# A nanobody against a BrnT family toxin, swap by swap

An arginine stands out from one strand of this BrnT family toxin from Bifidobacterium, offering a charged, hydrogen-bonding tip beside a patch of valine, leucine and isoleucine. The starting nanobody met the arginine with CDR2 and the hydrophobic patch mainly with CDR3.

Target sequence: MSDNPMRPIRVDERVHRRHPDVTEDDVRYAWSHIVRSMRRDGKAEPTQYLAVGVAPDGRLLEMLAIIDAGRGTWHVYHAMTAQRKALRELGLI

Starting nanobody: QVQLAETGGGLVQPGGARTLSCAASESVSKLVSVGWYRQAPGKPRELVAEIRSDGRLVYGDSLKGRFTISRDNAANTVNLQMNNLAPEDTALYYCNAKKVKGRYLRNYWGQGTQVTVSS

Folding the sequences together gives this model.
């Protein structure tokens, strides 16, 4: 996230499949309107990033992403209406 | 819920300077961002500047270099320093704060303070 804000984003098609009320366009918009993000320190490889951004309709979307080093892109593999846990993890509530 | 009070507006001669101040009813550290917008008659409201809780600054496209936003945590205010003012800067200036409420980012607005630049 903060490492390279101009890096292209790829939205995983599973996002819309699992959350029909979240489109790829919603995710792209929210990614460009991030409220707060964090690198999740931990055991997972590749490193996971949690972000919350604002969708076009004003709702908050939580997003999980990794950097796809081979493609040079962000890969957003999870997005949904932000839940309290994600908001709390980011200190937004 | 979040109340915002703007001060510092008034008449200014071209080339002059003015500082606007926005006092918030709750800690600016609990807000996602606090900033300034302006609206001239017959024009859409536009972003002037905002400061995010993480310290990042965002300025409107046409205003870089003349306006500076800053936060005073002790006074719980967000201030807009405006330099080299011109007639096109004449507008109603609004303080805006953003706060997470439920699953949405809520906007709160002040009543606005008029800045008029005239010879």
């Amino acid at each position: 996230m903060s490492d390279n804000p101009m890096r292209p984003i790829r939205v995983d098609e599973r996002v819309h499949r699992r959350h029909p009320d979240v489109t790829e366009d919603d995710v792209r918009y929210a990614w460009s309107h991030i409220v707060r993000s964090m690198r999740r320190d931990g055991k997972a490889e590749p490193t996971q990033y949690l972000a919350v951004g604002v969708a076009p309709d004003g709702r908050l979307l939580e997003m999980l992403a990794i950097i796809d080093a081979g493609r040079g892109t962000w890969h957003v593999y999870h997005a949904m209406t932000a839940q309290r846990k994600a908001l709390r993890e980011l200190g937004l509530i | 819920q979040v109340q915002l009070a703007e001060t510092g507006g008034g008449l200014v001669q071209p080339g002059g300077a003015r500082t606007l101040s926005c006092a918030a009813s709750e800690s600016v550290s609990k807000l996602v961002s606090v900033g300034w917008y302006r609206q001239a008659p017959g024009k859409p409201r536009e972003l002037v500047a905002e400061i995010r809780s993480d310290g990042r600054l965002v300025y409107g496209d046409s205003l870089k270099g003349r306006f500076t936003i800053s936060r005073d945590n002790a006074a719980n205010t967000v201030n807009l320093q405006m330099n080299n003012l011109a007639p096109e800067d004449t507008a109603l200036y609004y303080c805006n704060a953003k706060k997470v409420k439920g699953r949405y980012l809520r906007n709160y607005w002040g009543q606005g303070t008029q800045v008029t630049v005239s010879s």

All structures and outcomes here were computed, not measured. Numbering runs sequentially along each chain, without an antibody scheme. Every swap was in the nanobody, and each candidate was built on the running best and compared with it.

## G102→N and Y104→W

In CDR3, G102 grazed target L87, while Y104 lay against target G58 and R59. Predicted binding was weaker. With no reliable pose to inspect, neither larger side chain could be singled out.

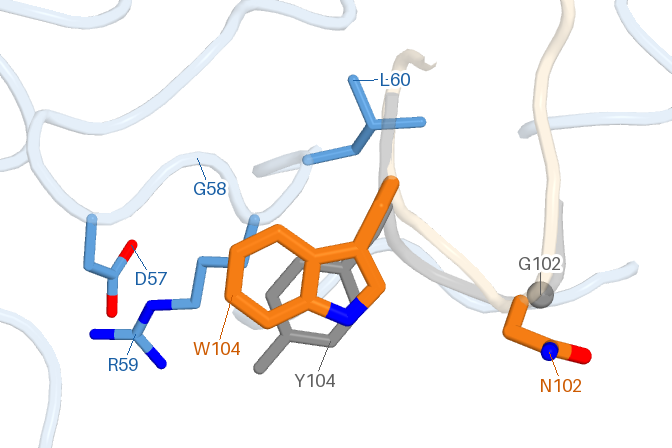
Y104→W and G102→N near target G58 and R59, with old side chains gray, new ones orange and target residues blue. Only one of the repeated predictions is pictured each time, with dashes for its possible hydrogen bonds; the description keeps to bonds found in a majority of the models.

## V32→L and V100→P

V32 in CDR1 touched target V35, and V100 in CDR3 nestled against target L60, L92 and I93. The pair was predicted to weaken binding greatly, and the pose became uncertain. Proline may have distorted the loop, though leucine could also have contributed.

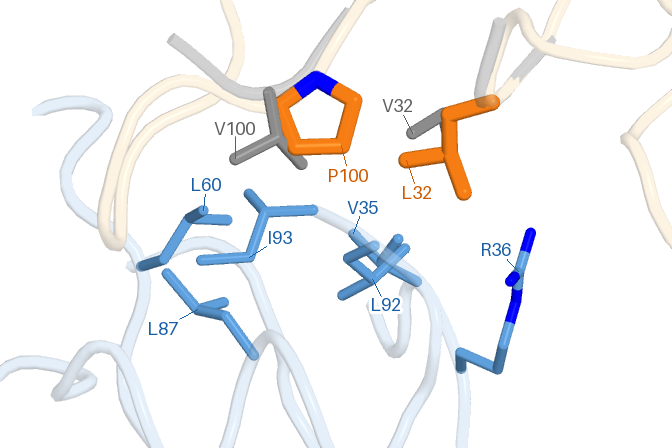
V100→P and V32→L laid onto the earlier pose, with target V35, L60, L92 and I93.

## R52→P and Y104→I

R52 in CDR2 only brushed target I34, whereas Y104 rested on target G58 and R59. Together the swaps were predicted to be harmless, but offered no gain, and the starting design stayed. I104 still touched R59, and P52 skimmed target R36, the prominent arginine. The nanobody's V32 gained a backbone hydrogen bond to R36 and its D54 a salt bridge, perhaps offsetting the lost G58 contact.

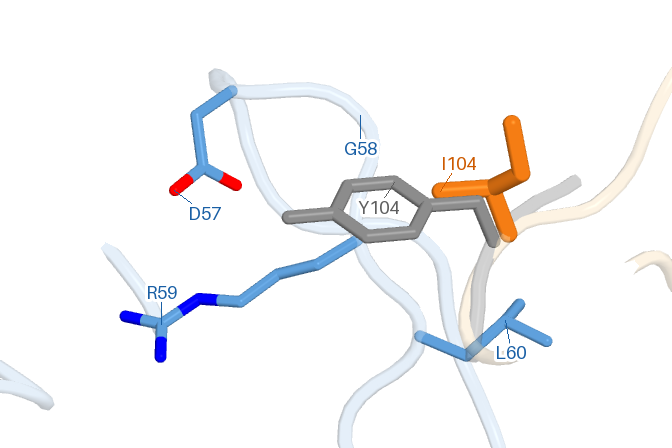
Y104→I beside target G58 and R59.

## G102→H and L105→F

These swaps put rings at G102, near target L87, and at L105, which leaned on target V54. The candidate ranked far worse and had no trustworthy pose. Crowding of CDR3 is one possible cause.

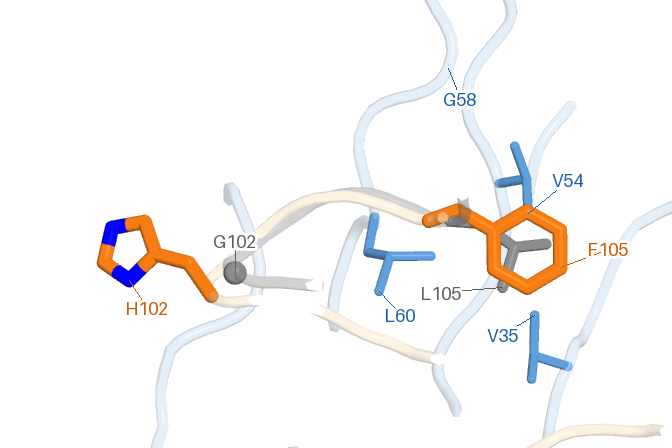
L105→F and G102→H with target V35, V54 and L60.

## V100→L and L105→I

Both swaps were conservative, lengthening V100 against target L60, L92 and I93 and moving the branch point of L105 against target V54. Predicted binding was much weaker, with no dependable pose. Staying hydrophobic was not enough, which suggests that shape mattered at one or both positions.

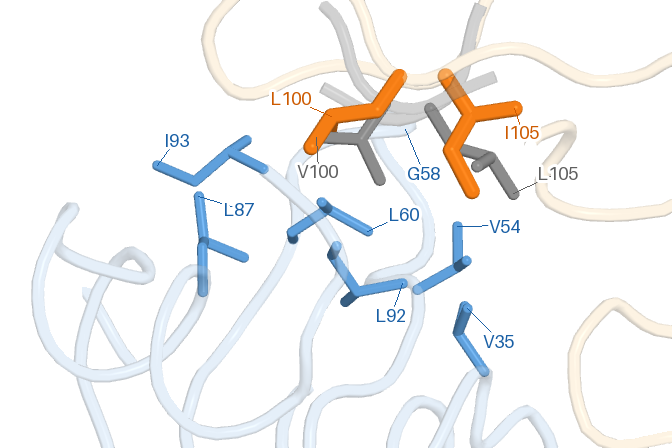
V100→L and L105→I near target V54, L60, L92 and I93.

## R52→L and Y104→S

R52, at the fringe near target I34, lost its charge, and Y104 lost the ring covering target G58 and R59. This was predicted to be very harmful, and the placement was unresolved. Serine may offer too little nonpolar surface where isoleucine had been tolerated, although the accompanying swap differed too.

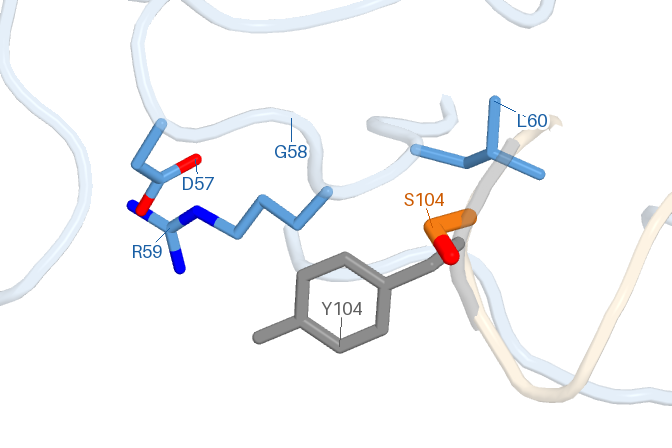
Y104→S beside target G58 and R59.

## R103→A

R103 in CDR3 lay on target T81, hydrogen-bonded to the backbone of target A82, and paired its own backbone with that of target L60. Trimming it was predicted to strengthen binding, and this became the running best.

A103 kept only the backbone bond to L60, which needs no particular side chain. Arginine's other contacts may not have repaid the cost of pinning down a long, charged group.

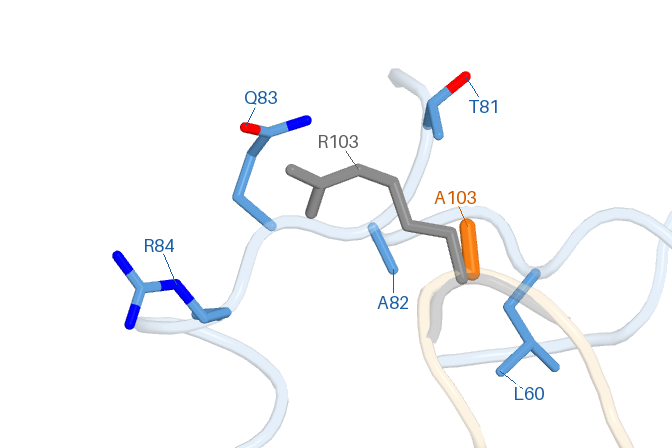
R103→A with target L60, T81 and A82.

## S53→N and G55→D

In CDR2, S53 hydrogen-bonded to target R36, while G55 had no lasting contact. The candidate ranked far better and took over as the running best.

N53 held on to R36 and also bonded to the backbone of target G91, plausibly because an amide can both accept and donate hydrogen bonds. The nanobody's V32 shifted from target V35 to L92, its L105 settled on V35, and its R52 approached R36 despite their like charges. D55 stayed clear of the target but may have shaped the loop, so the credit cannot be divided.

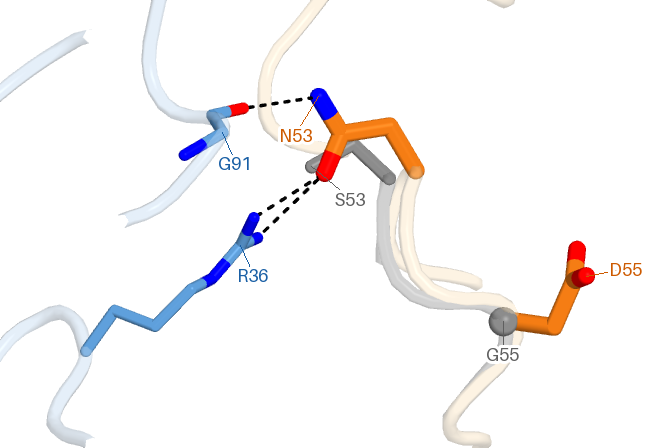
S53→N and G55→D with target R36 and G91, the old binder laid onto the new pose.

## V100→F and L105→I

V100 still sat against target L60, L92 and I93, and L105 now touched target V35. Swapping both was predicted to weaken binding sharply, leaving no credible pose. Phenylalanine may be too bulky, but I105 was also shared with an earlier poor candidate.

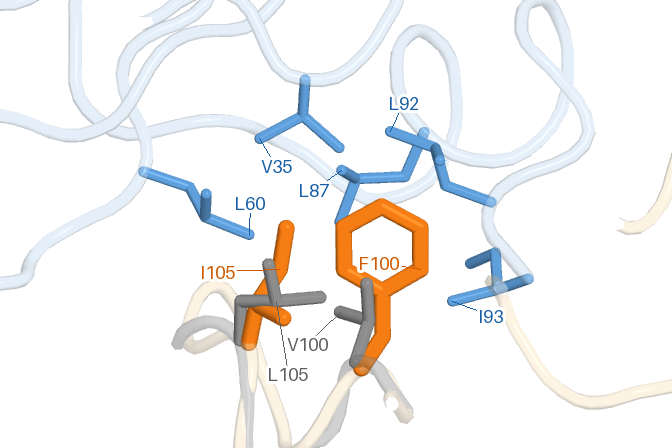
V100→F and L105→I laid onto the earlier pose, with target V35, L60, L92 and I93.

## R52→S and L105→D

These swaps removed the positive R52 from against target R36 and put an acid in place of L105 on target V35. Predicted binding was far weaker and the pose unclear. Burying a charge against valine would probably outweigh any relief from repulsion.

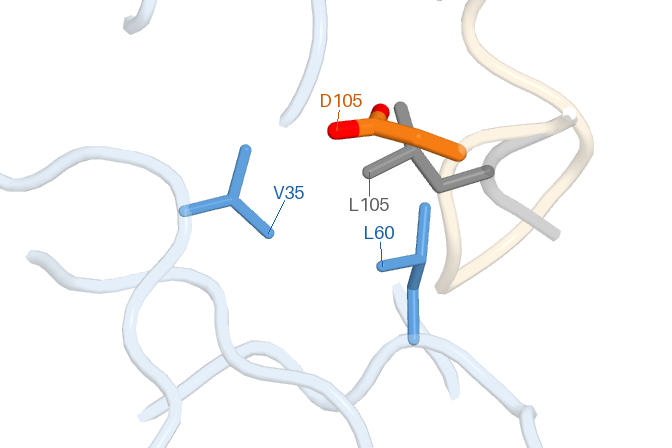
L105→D laid onto the earlier pose, with target V35 and L60.

## N53→Y and D54→E

N53 linked target R36 and G91, and its neighbor D54 could form a salt bridge with R36. This candidate ranked worse. Y53 lay against target V35 and R36 without either hydrogen bond, E54 merely grazed target S2, and the hydrophobic contacts rearranged. The new packing apparently did not replace the polar links.

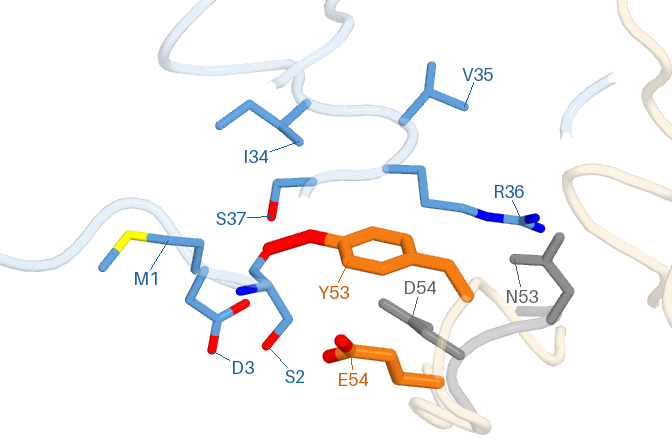
N53→Y and D54→E with target S2, V35 and R36, the old binder laid onto the new pose.

## N53→D and V100→I

N53, bonded to target R36 and G91, became an acid, while V100 grew by one carbon beside target L60, L92 and I93. The combination was predicted to be very harmful. D53 formed a salt bridge with R36 but lost G91, and I100 lost I93. Either loss could have mattered.

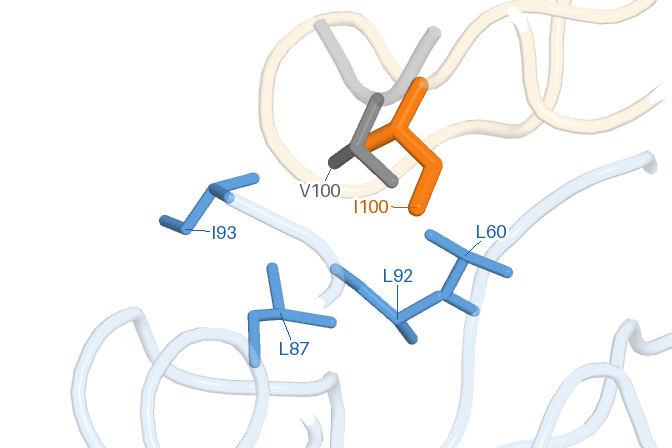
V100→I among target L60, L87, L92 and I93.

## N53→Q and Y104→W

These swaps lengthened the amide linking target R36 and G91 and enlarged the ring on target G58 and R59. Predicted binding was much weaker. W104 kept tyrosine's partners, and Q53 still bonded to G91 but only rested against R36. The nanobody's V32 and L105 lost their hydrophobic contacts, hinting at a displaced fit.

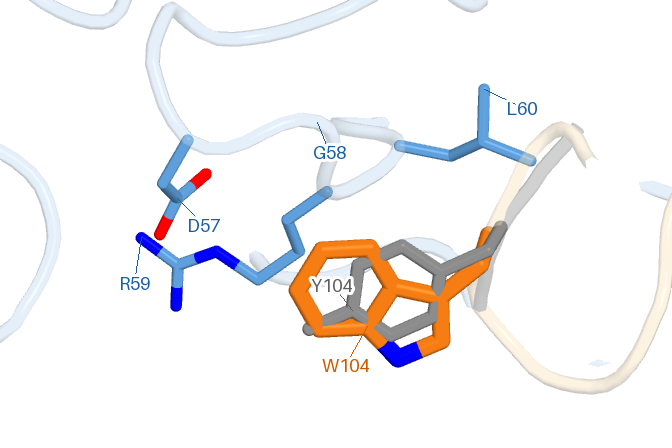
Y104→W against target G58 and R59.

## N53→D

This time the amide bridging target R36 and G91 was the only thing changed. The candidate ranked far worse, so this swap alone could account for the earlier drop alongside V100→I.

D53 again made a salt bridge with R36, but the G91 bond vanished, as did the packing by the nanobody's V32 and L105. Aspartate has asparagine's shape without its hydrogen bond donor, which was probably what engaged G91.

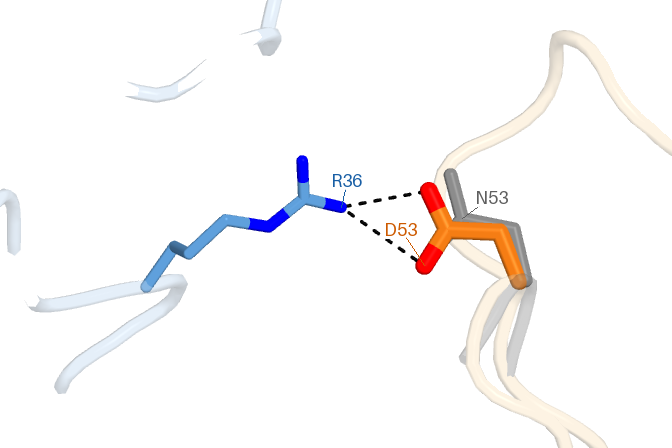
N53→D with target R36, the old binder laid onto the new pose.

## D54→E and Y104→D

D54, the salt bridge partner of target R36, was lengthened, and Y104 on target G58 and R59 became acidic. The pair was predicted to weaken binding severely, and no convincing pose emerged. Although R59 is positive, position 104 may need nonpolar bulk more than an opposite charge.

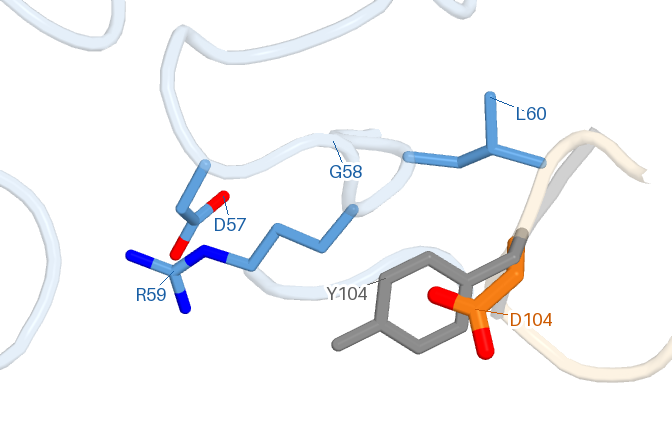
Y104→D beside target G58 and R59.

## R56→K and V58→T

Neither of these CDR2 residues had a persistent target contact. The two mild swaps were predicted to be helpful, giving a new running best. K56 and T58 also stayed off the target, so the contacts do not explain the gain.

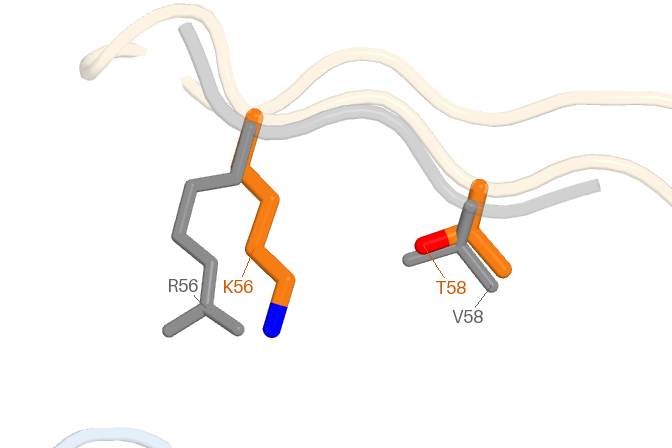
R56→K and V58→T, with no target residue close enough to draw.

## Y104→M and L105→M

Methionine replaced both Y104, on target G58 and R59, and L105, on target V35. Predicted binding was weaker. The same contacts survived, though flexible chains may have filled them less snugly.

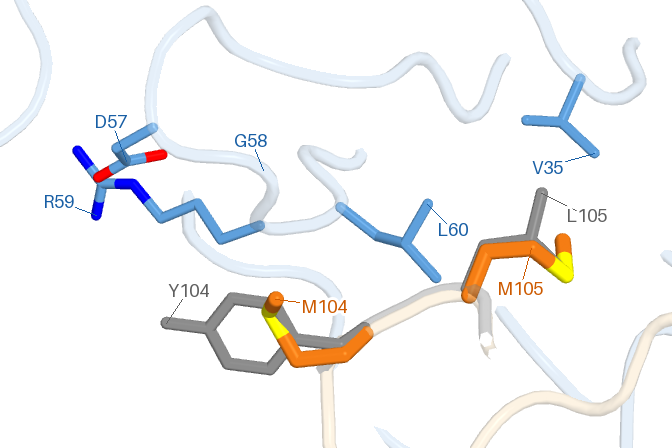
Y104→M and L105→M with target V35, G58 and R59.

## R52→E and A103→Y

R52 sat against the like-charged target R36, and A103 made only its backbone bond to target L60. This candidate ranked worse. Yet E52 and D54 formed salt bridges with R36, and Y103 kept the backbone bond while touching target R59 and T81. The added contacts do not explain the decline, though bulk at 103 may again have carried a cost.

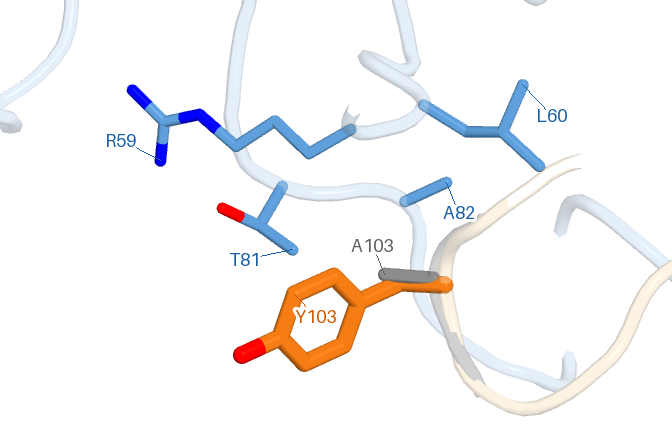
A103→Y with target R59, L60, T81 and A82.

## What this target wants

The best design overall carried S53→N, G55→D, R56→K, V58→T and R103→A. It ranked far better than the start, with a confidently predicted interface.

Final nanobody: QVQLAETGGGLVQPGGARTLSCAASESVSKLVSVGWYRQAPGKPRELVAEIRNDDKLTYGDSLKGRFTISRDNAANTVNLQMNNLAPEDTALYYCNAKKVKGAYLRNYWGQGTQVTVSS

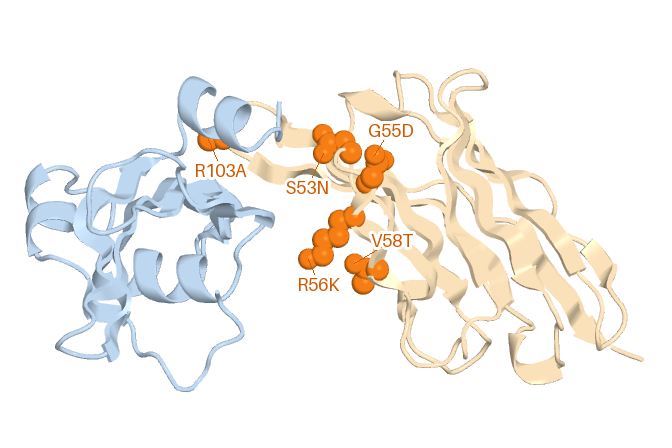
The final complex, target pale blue and nanobody pale orange, with side chains that differ from the start as orange spheres.

The predictions favor asparagine at nanobody position 53, a short, neutral amide that reaches both target R36 and the backbone of G91. At 103 they favor a small side chain, leaving the backbone to pair with target L60.

Around those anchors, they favor closely fitted hydrophobic residues: V100 against target L60, L92 and I93, V32 on target L92, and L105 on target V35. Position 104 seems to need a sizeable nonpolar surface over target G58 and R59, with tyrosine retained and isoleucine tolerated once. These positions were only changed in pairs, so their individual preferences are less certain.

The predictions argue against reshaping 100 or 105, enlarging G102, and putting small polar residues at 104. They also discourage adding acids just because the target displays arginines: candidates with new salt bridges to R36 from 52 or 53 ranked worse, while the best design kept R52 right beside it.